# Nanobody substitutions at the surface of a Panagrolaimus protein-tyrosine-phosphatase

The starting design is a 113-residue nanobody (VHH) modelled against a Panagrolaimus protein-tyrosine-phosphatase sequence, possibly a single domain of that protein. All structures and binding effects described here are computed, not measured.

Target: MKIVLVRFTVSKMATEKKFRCRKCRTDLFYDIHVQKHLRRNDESNELCAFNFLVAPLKWMSLDEYQGKISCPKCNEKLGQYIWGGRQCMGEVGLRCGRHIAPWIHIQKAKTDESSLSGVEVHAQLPPSMTVIPAAEAPMN

Starting nanobody: QVQLQESGGGLVQAGGSLRLSCAASGNTEYIYFMGWYRQAPGKEREFVAAITDEGIGSYADSVKGRFTISRDNAKNTVYLQMNSLKPEDTAVYYCASMEVNYWGQGTQVTVSS

The two are predicted to dock like this:
Amino acid sequence: MKIVLVRFTVSKMATEKKFRCRKCRTDLFYDIHVQKHLRRNDESNELCAFNFLVAPLKWMSLDEYQGKISCPKCNEKLGQYIWGGRQCMGEVGLRCGRHIAPWIHIQKAKTDESSLSGVEVHAQLPPSMTVIPAAEAPMN
Amino acid sequence: QVQLQESGGGLVQAGGSLRLSCAASGNTEYIYFMGWYRQAPGKEREFVAAITDEGIGSYADSVKGRFTISRDNAKNTVYLQMNSLKPEDTAVYYCASMEVNYWGQGTQVTVSS
């Protein structure tokens, strides 16, 4: 049995970037909320380039098995979620195939990226966006 | 960091019930989504149920009406009440903190026909 690699995420360490709704500019998530995964069947351990798979955040309405993710301020459709997950399609030219669950996808085309200021880098995240640090599952 | 401790698994006859528990400890103040996944031998991990910090549950179609997820925030504990169990429910059940990919060790549930 192969153990799926789990990315370590630290919720109190905003590092470089935040992402806002392109339509209304409300903050949606930070770079630390982006979930990374290795491509399936990639012995070189290369990261999949598909984005943005995001940790589920409190502002998201995830009360069904699957559904749409809408901006909490302007209700613009941002993407979709599926608790049971799905196989990642990867990017054109670089297939993935890894099963990701839960699948929480926010489309790149619906967001604007901005760099964090020095003050923002040290600030605590709002409660609606807080994620605790992840730990890898045991490899056995 | 967060630690998850599962309990309540076992052997039960079809039609029976079990209640799984998952106690979370450590830095739990920002865990909003907790849930259960299961994995049978030779199969991919399958979603069972998830619950918000406000007590709203989401379920896989295969368990709706038979399983109930609940949460006691004061104890940082999530429960899975499994009724009307079927042999196809046989699996290792994993508790997970959804935001951060923390997983318990798993508890075996075996449903005999």
């Amino acid at each position: 049995m192969k153990i799926v690699l789990v990315r370590f995420t630290v919720s109190k360490m905003a590092t470089e970037k935040k992402f806002r709704c392109r339509k209304c500019r409300t903050d949606l998530f930070y770079d630390i909320h982006v979930q990374k995964h290795l491509r399936r069947n990639d012995e070189s351990n290369e990261l999949c380039a598909f984005n943005f798979l995001v940790a589920p955040l409190k502002w998201m309405s995830l009360d069904e098995y699957q559904g749409k993710i809408s901006c909490p301020k302007c209700n613009e459709k941002l993407g979709q979620y599926i608790w049971g997950g799905r196989q990642c399609m990867g990017e054109v030219g670089l297939r993935c195939g890894r099963h990701i669950a839960p699948w929480i996808h926010i489309q790149k085309a619906k967001t604007d990226e901005s760099s964090l200021s020095g003050v923002e880098v040290h600030a605590q995240l709002p409660p609606s966006m807080t994620v605790i640090p992840a730990a890898e599952a045991p490899m056995n | 960091q967060v630690q998850l401790q599962e309990s309540g698994g076992g052997l039960v006859q079809a039609g029976g019930s079990l209640r799984l528990s998952c106690a979370a400890s450590g830095n739990t103040e920002y865990i909003y989504f907790m849930g259960w996944y299961r994995q049978a031998p030779g199969k991919e991990r399958e979603f069972v149920a998830a619950i918000t910090d406000e007590g709203i549950g989401s379920y896989a179609d295969s368990v709706k009406g038979r399983f109930t997820i609940s949460r006691d925030n004061a104890k940082n504990t999530v429960y899975l009440q499994m009724n009307s169990l079927k042999p196809e429910d046989t699996a290792v059940y994993y508790c997970a903190s959804m935001e951060v990919n923390y997983w318990g060790q798993g508890t075996q549930v075996t449903v005999s026909s």

Numbering is sequential along each chain, rather than by an antibody scheme. Binder Phe33, Phe47, Ala50 and Met98 surround target Trp83, whose backbone hydrogen-bonds to binder Tyr37. In CDR2, Asp53 forms a salt bridge with target Lys58, while Ile56 and Ser58 meet target Asp63. Parts of CDR1 and CDR3 lie along the target's C-terminal stretch, from Pro127 to Ala135. Each mutant is built on, and compared with, the current lead, initially this design.

## 1. Glu99Asn

This mutant comes out far behind in the prediction. Glu99, in CDR3, rests against target Val131, whereas the shorter, neutral asparagine leaves the complex without a reliable model. That contact alone does not explain so large an effect.

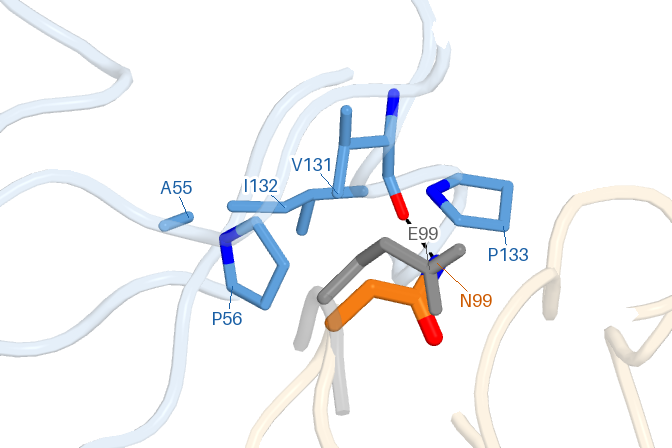
Glu99Asn near target Pro56 and Val131, with the old side chain gray, the new one orange and target residues blue. Here and below, any dashes link polar atoms that lie close in one sampled model; some don't hold up in repeat predictions, and the text doesn't count them.

## 2. Asn27Tyr + Ile56Glu + Ser58Thr + Tyr102Lys

The calculation strongly disfavors this set, and no dependable binding geometry emerges. In the lead, binder Asn27 grazes target Ile132, Ile56 and Ser58 engage target Asp63, and Tyr102 lies along target Ile132 to Ala135. An acid beside Asp63 or the lost aromatic ring could be costly, but neither is isolated.

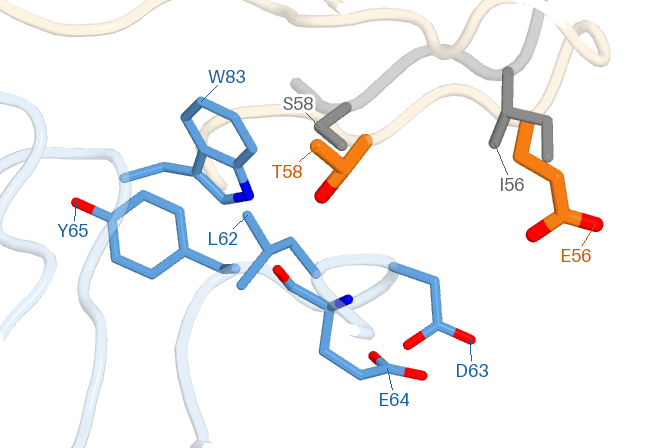
Ser58Thr and Ile56Glu beside target Leu62, Asp63 and Glu64.

## 3. Tyr30Ile

The substitution is computed to be unfavorable. The CDR1 tyrosine leans on target Thr130, and with isoleucine the nanobody's placement becomes uncertain. The shorter, branched side chain may be unable to replace the ring in this arrangement.

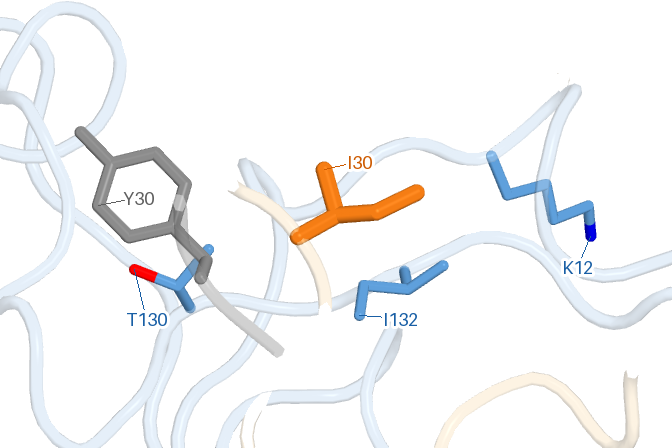
Tyr30Ile with target Lys12, Thr130 and Ile132.

## 4. Ser58Val

Valine comes out ahead in the prediction, and this mutant becomes the current lead. The CDR2 serine's hydrogen bonds to the backbone of target Leu62 and Asp63 give way to packing against target Asp63, Glu64 and Trp83. A compact nonpolar group plausibly suits the edge of the tryptophan.

The nanobody also shifts, bringing Met98 against target Pro102. Binder Tyr30 leaves target Thr130, Tyr32 loses its hydrogen bond to target Pro127, and Phe33 separates from target Lys58.

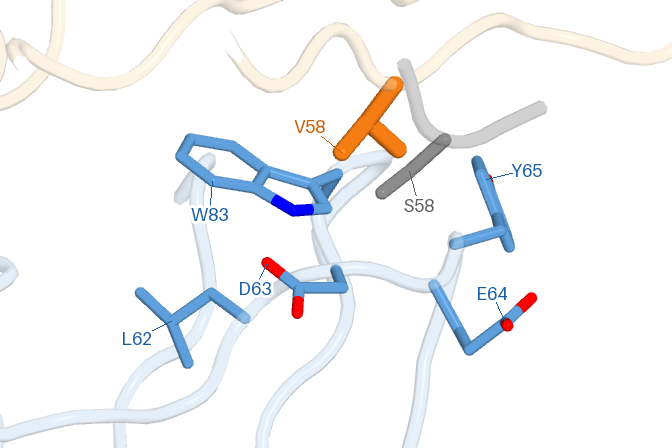
Ser58Val among target Leu62, Asp63, Glu64 and Trp83.

## 5. Tyr32Ile + Val58Ala

This pair is computed to be highly unfavorable and cannot be placed reliably. It trims both the CDR1 side chain lying against target Lys58 and the valine touching target Asp63, Glu64 and Trp83. Lost packing at either site could be responsible.

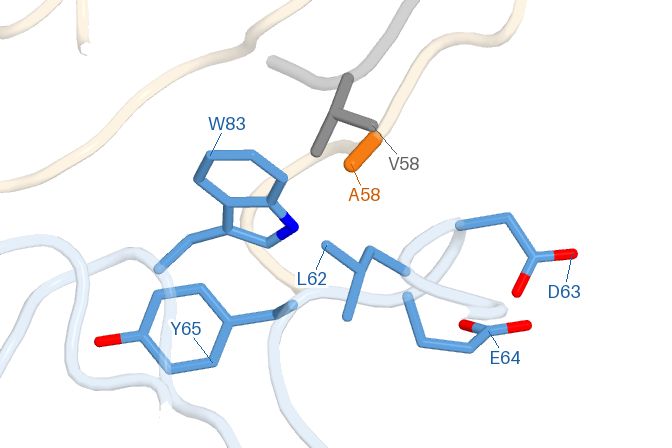
Val58Ala near target Asp63, Glu64 and Trp83.

## 6. Thr52Asn + Glu99Phe

The calculation favors this mutant, which takes over as the current lead. Binder Thr52 has no persistent contact, and its replacement only brushes target Asp63. Glu99, by now skimming target Gln35, Ala55 and Pro56, becomes a phenylalanine resting against target His33. The complex readjusts, and binder Phe33 loses target Leu57. Packing between the rings may help, although the two substitutions are not separated.

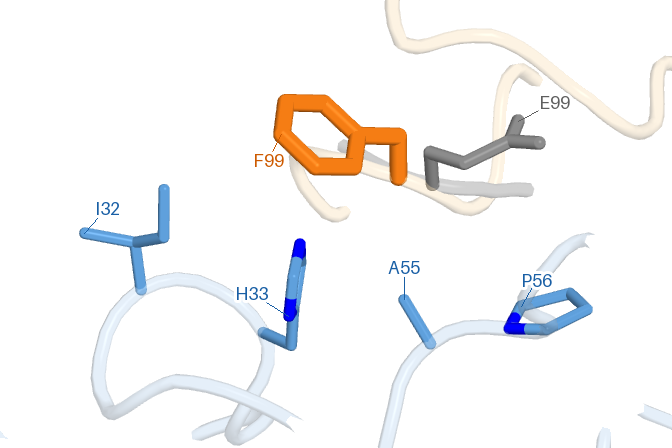
Glu99Phe near target Ile32, His33, Ala55 and Pro56.

## 7. Phe33Arg + Met98Leu + Phe99Asn + Val100Thr

Together these are computed to be favorable, and all four enter the current lead. Binder Phe33 makes nonpolar contact with target Pro56, Leu62 and Trp83. Arginine retains Pro56 and Leu62 and adds hydrogen bonds to the backbone of target Pro56, Leu57 and Met60. Its long stem and terminal donors appear well suited to this loop's carbonyls.

In CDR3, position 98 moves from target Pro56 and Pro102 to Trp83, position 99 moves from target His33 to Pro56, and position 100 still has no regular partner. As the nanobody resettles, its framework Arg45 hydrogen-bonds to the backbone of target Ala101. No single substitution can be credited, but the contrast with mutant 1 suggests that the effect of Asn99 depends on its surroundings.

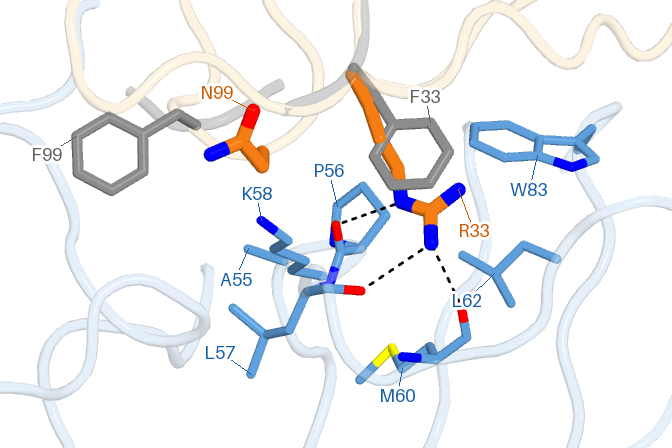
Phe33Arg and Phe99Asn near target Pro56, Leu57, Met60 and Leu62, with the old binder laid onto the new pose.

## 8. Tyr30Arg + Asn52Trp + Asn101Leu + Tyr102Ile

The prediction puts this mutant far behind, with no trustworthy complex. In the lead, binder Tyr30 and Tyr102 lack lasting contacts, while Asn52 and Asn101 only graze target Asp63 and Gln35, respectively. Such sparse contacts leave the result unexplained, though a bulky tryptophan might crowd CDR2.

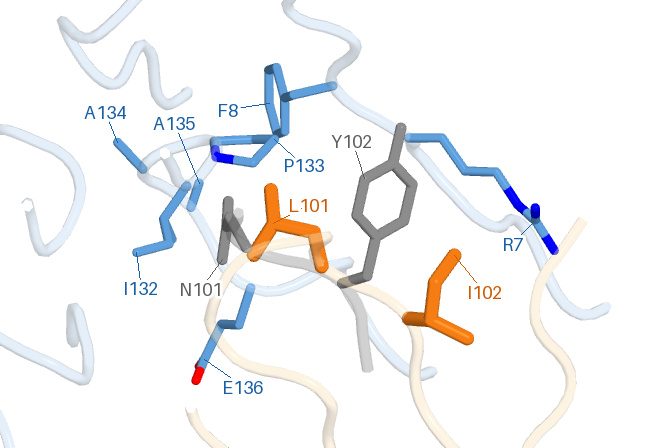
Asn101Leu and Tyr102Ile with target Arg7, Phe8 and Ile132 to Glu136.

## 9. Tyr59Leu

This substitution is computed to be roughly neutral and is not carried forward. The CDR2 tyrosine has only a glancing contact with target Tyr65, which leucine loses, suggesting that it contributes little.

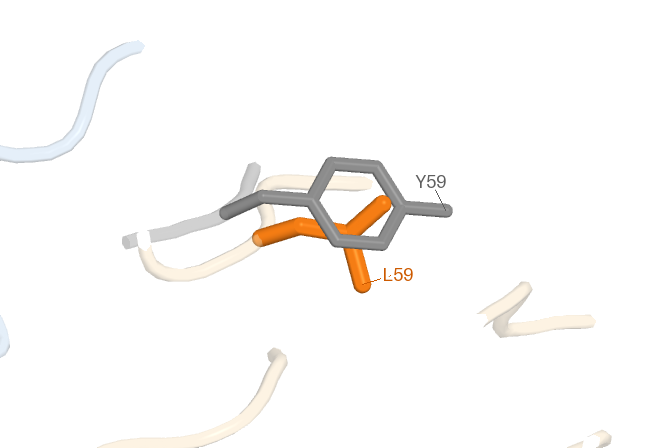
Tyr59Leu, with no target residue close enough to be drawn.

## 10. Asn27Val + Leu98Val + Thr100Ile + Tyr102Asn

This combination is heavily disfavored by the calculation. Binder Val98 keeps target Trp83 and adds Pro56 and Pro102, Ile100 brushes target Gln35, and binder positions 27 and 102 remain unengaged. However, the nanobody shifts, losing the Arg45 hydrogen bond to target Ala101 and the contact of binder Trp103 with target Pro138. These framework losses may outweigh the added CDR3 packing.

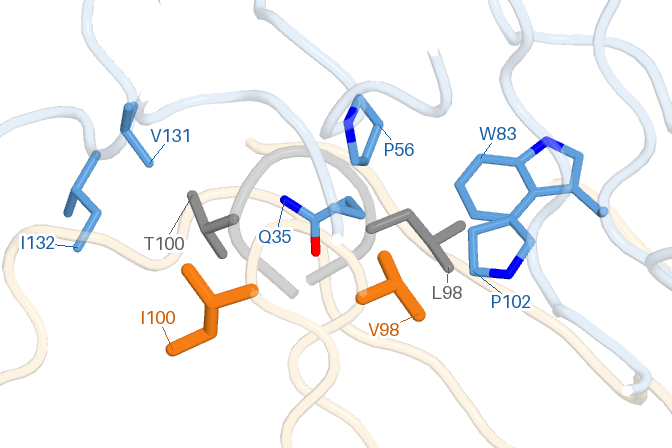
Leu98Val and Thr100Ile with target Gln35, Pro56, Trp83 and Pro102.

## 11. Ala50Lys

Lysine falls far behind alanine in the prediction. The alanine's methyl group sits against target Trp83, and the mutant yields no credible arrangement. A long, charged side chain probably cannot fit this close, nonpolar contact.

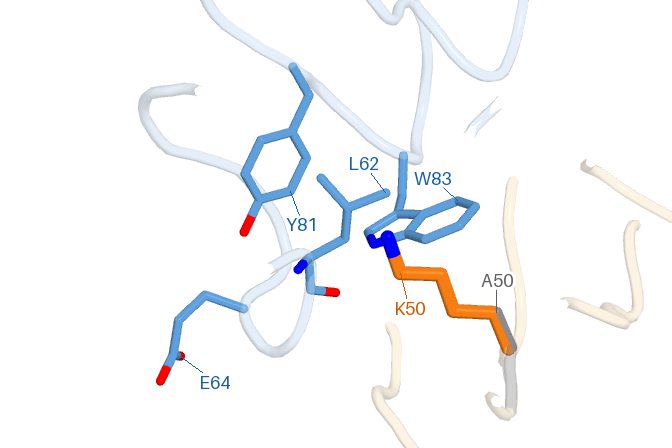
Ala50Lys near target Leu62, Glu64, Tyr81 and Trp83, with the mutant laid onto the earlier design's pose.

## 12. Tyr30Phe + Arg33Asn + Leu98Asn + Asn99Thr

The computed effect is markedly unfavorable. Binder Phe30 gains target Pro126 and Pro127, but Asn33 meets only target Trp83, giving up arginine's backbone hydrogen bonds. Asn98 leaves Trp83 to skim target Ala55 and Pro56, and Thr99 only lightly touches target Gln35 and Pro56. The nanobody moves, again losing its Arg45 hydrogen bond and Trp103 contact. Asparagine may be too short at position 33, though other causes remain possible.

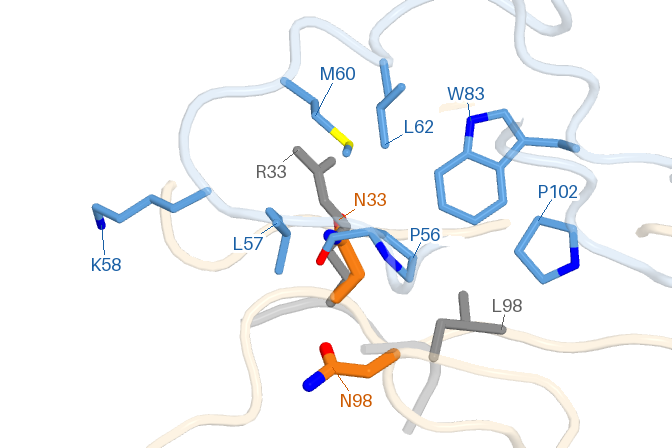
Arg33Asn and Leu98Asn with target Pro56, Leu57, Met60 and Trp83.

## 13. Asn27Tyr + Val58Leu + Asn99Gly + Tyr102Leu

By a wide margin, the calculation disfavors this mutant, whose placement is unresolved. Binder positions 27 and 102 have no steady partners in the lead. Leucine may overfill valine's space beside target Asp63, Glu64 and Trp83, while glycine removes the side chain touching target Pro56. Their contributions cannot be distinguished.

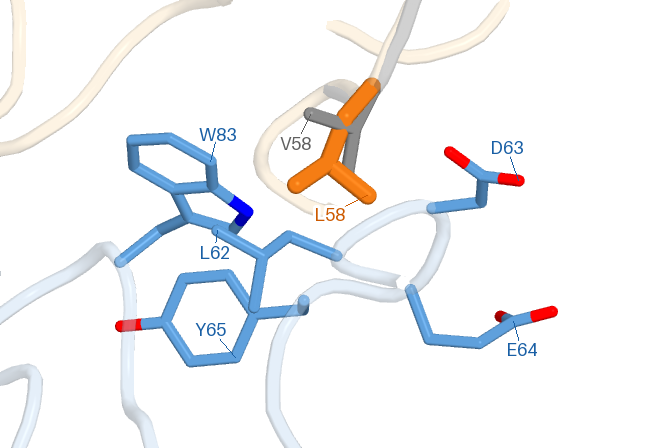
Val58Leu beside target Asp63, Glu64 and Trp83, with the mutant laid onto the earlier design's pose.

## 14. Asn101Gly

The prediction is essentially unchanged, and the current lead stays. Either residue makes only marginal contact with target Gln35, so this CDR3 side chain appears dispensable.

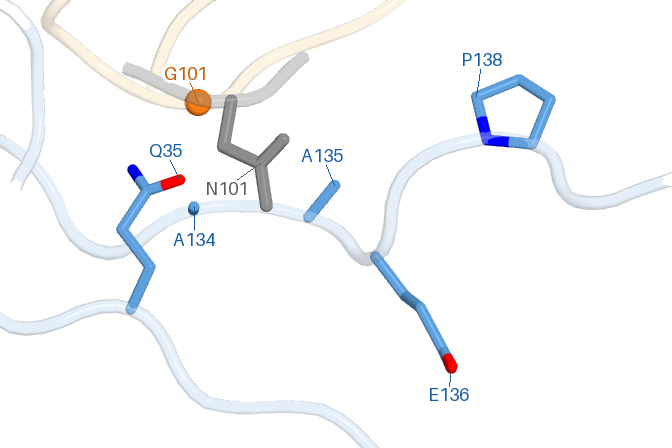
Asn101Gly near target Gln35 and Ala134 to Glu136.

## 15. Asn27Ile + Arg33Gly

The pair comes out well behind in the prediction, a large loss. Binder position 27 is unengaged before and after, whereas Gly33 forfeits all of arginine's contacts with target Pro56, Leu57, Met60 and Leu62. The nanobody shifts, and its Arg45 hydrogen bond and Trp103 contact disappear. Removing the arginine is the likelier cause, although it is not tested alone.

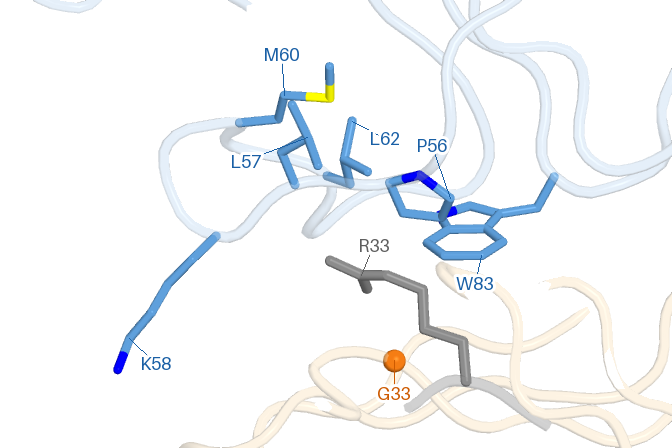
Arg33Gly with target Pro56, Leu57, Met60 and Leu62.

## The final design and the target's preferences

Mutant 7 is the best overall, far ahead of the start in the prediction and with a confidently modelled interface. It carries Phe33Arg + Thr52Asn + Ser58Val + Met98Leu + Glu99Asn + Val100Thr.

Final nanobody: QVQLQESGGGLVQAGGSLRLSCAASGNTEYIYRMGWYRQAPGKEREFVAAINDEGIGVYADSVKGRFTISRDNAKNTVYLQMNSLKPEDTAVYYCASLNTNYWGQGTQVTVSS

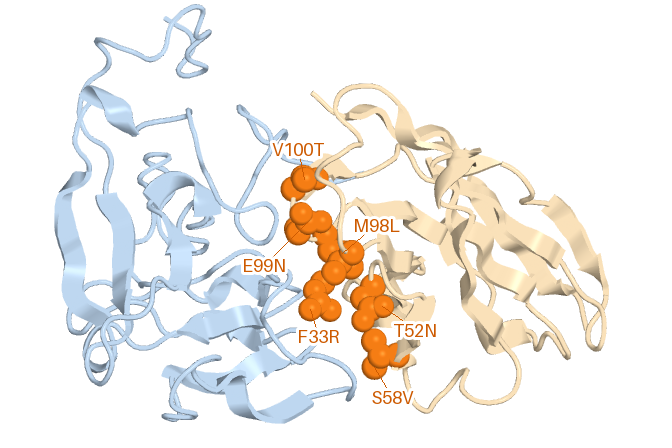
The final complex, with the target pale blue, the binder pale orange and side chains that differ from the start as orange spheres.

The predictions favor enclosing target Trp83 with nonpolar binder residues: aromatic Phe47, small Ala50, compact Val58 and aliphatic Leu98, with Tyr37 hydrogen-bonding to its backbone. Of these, only the valine is an isolated improvement. The target loop from Pro56 to Asp63 appears to suit a long hydrogen-bond donor at binder position 33, supported by Asn99 at Pro56, Tyr32 and acidic Asp53 at Lys58, and Ile56 at Asp63. Framework Glu44, Arg45 and Trp103 extend the interface to target His99, Ala101, Pro138 and Met139.

Binder positions 59 and 101 tolerate the substitutions tried. The predictions argue against lysine at position 50 and, less directly, against shortening Arg33, replacing Val58, or gaining loop contacts at the expense of the framework contacts made by Arg45 and Trp103.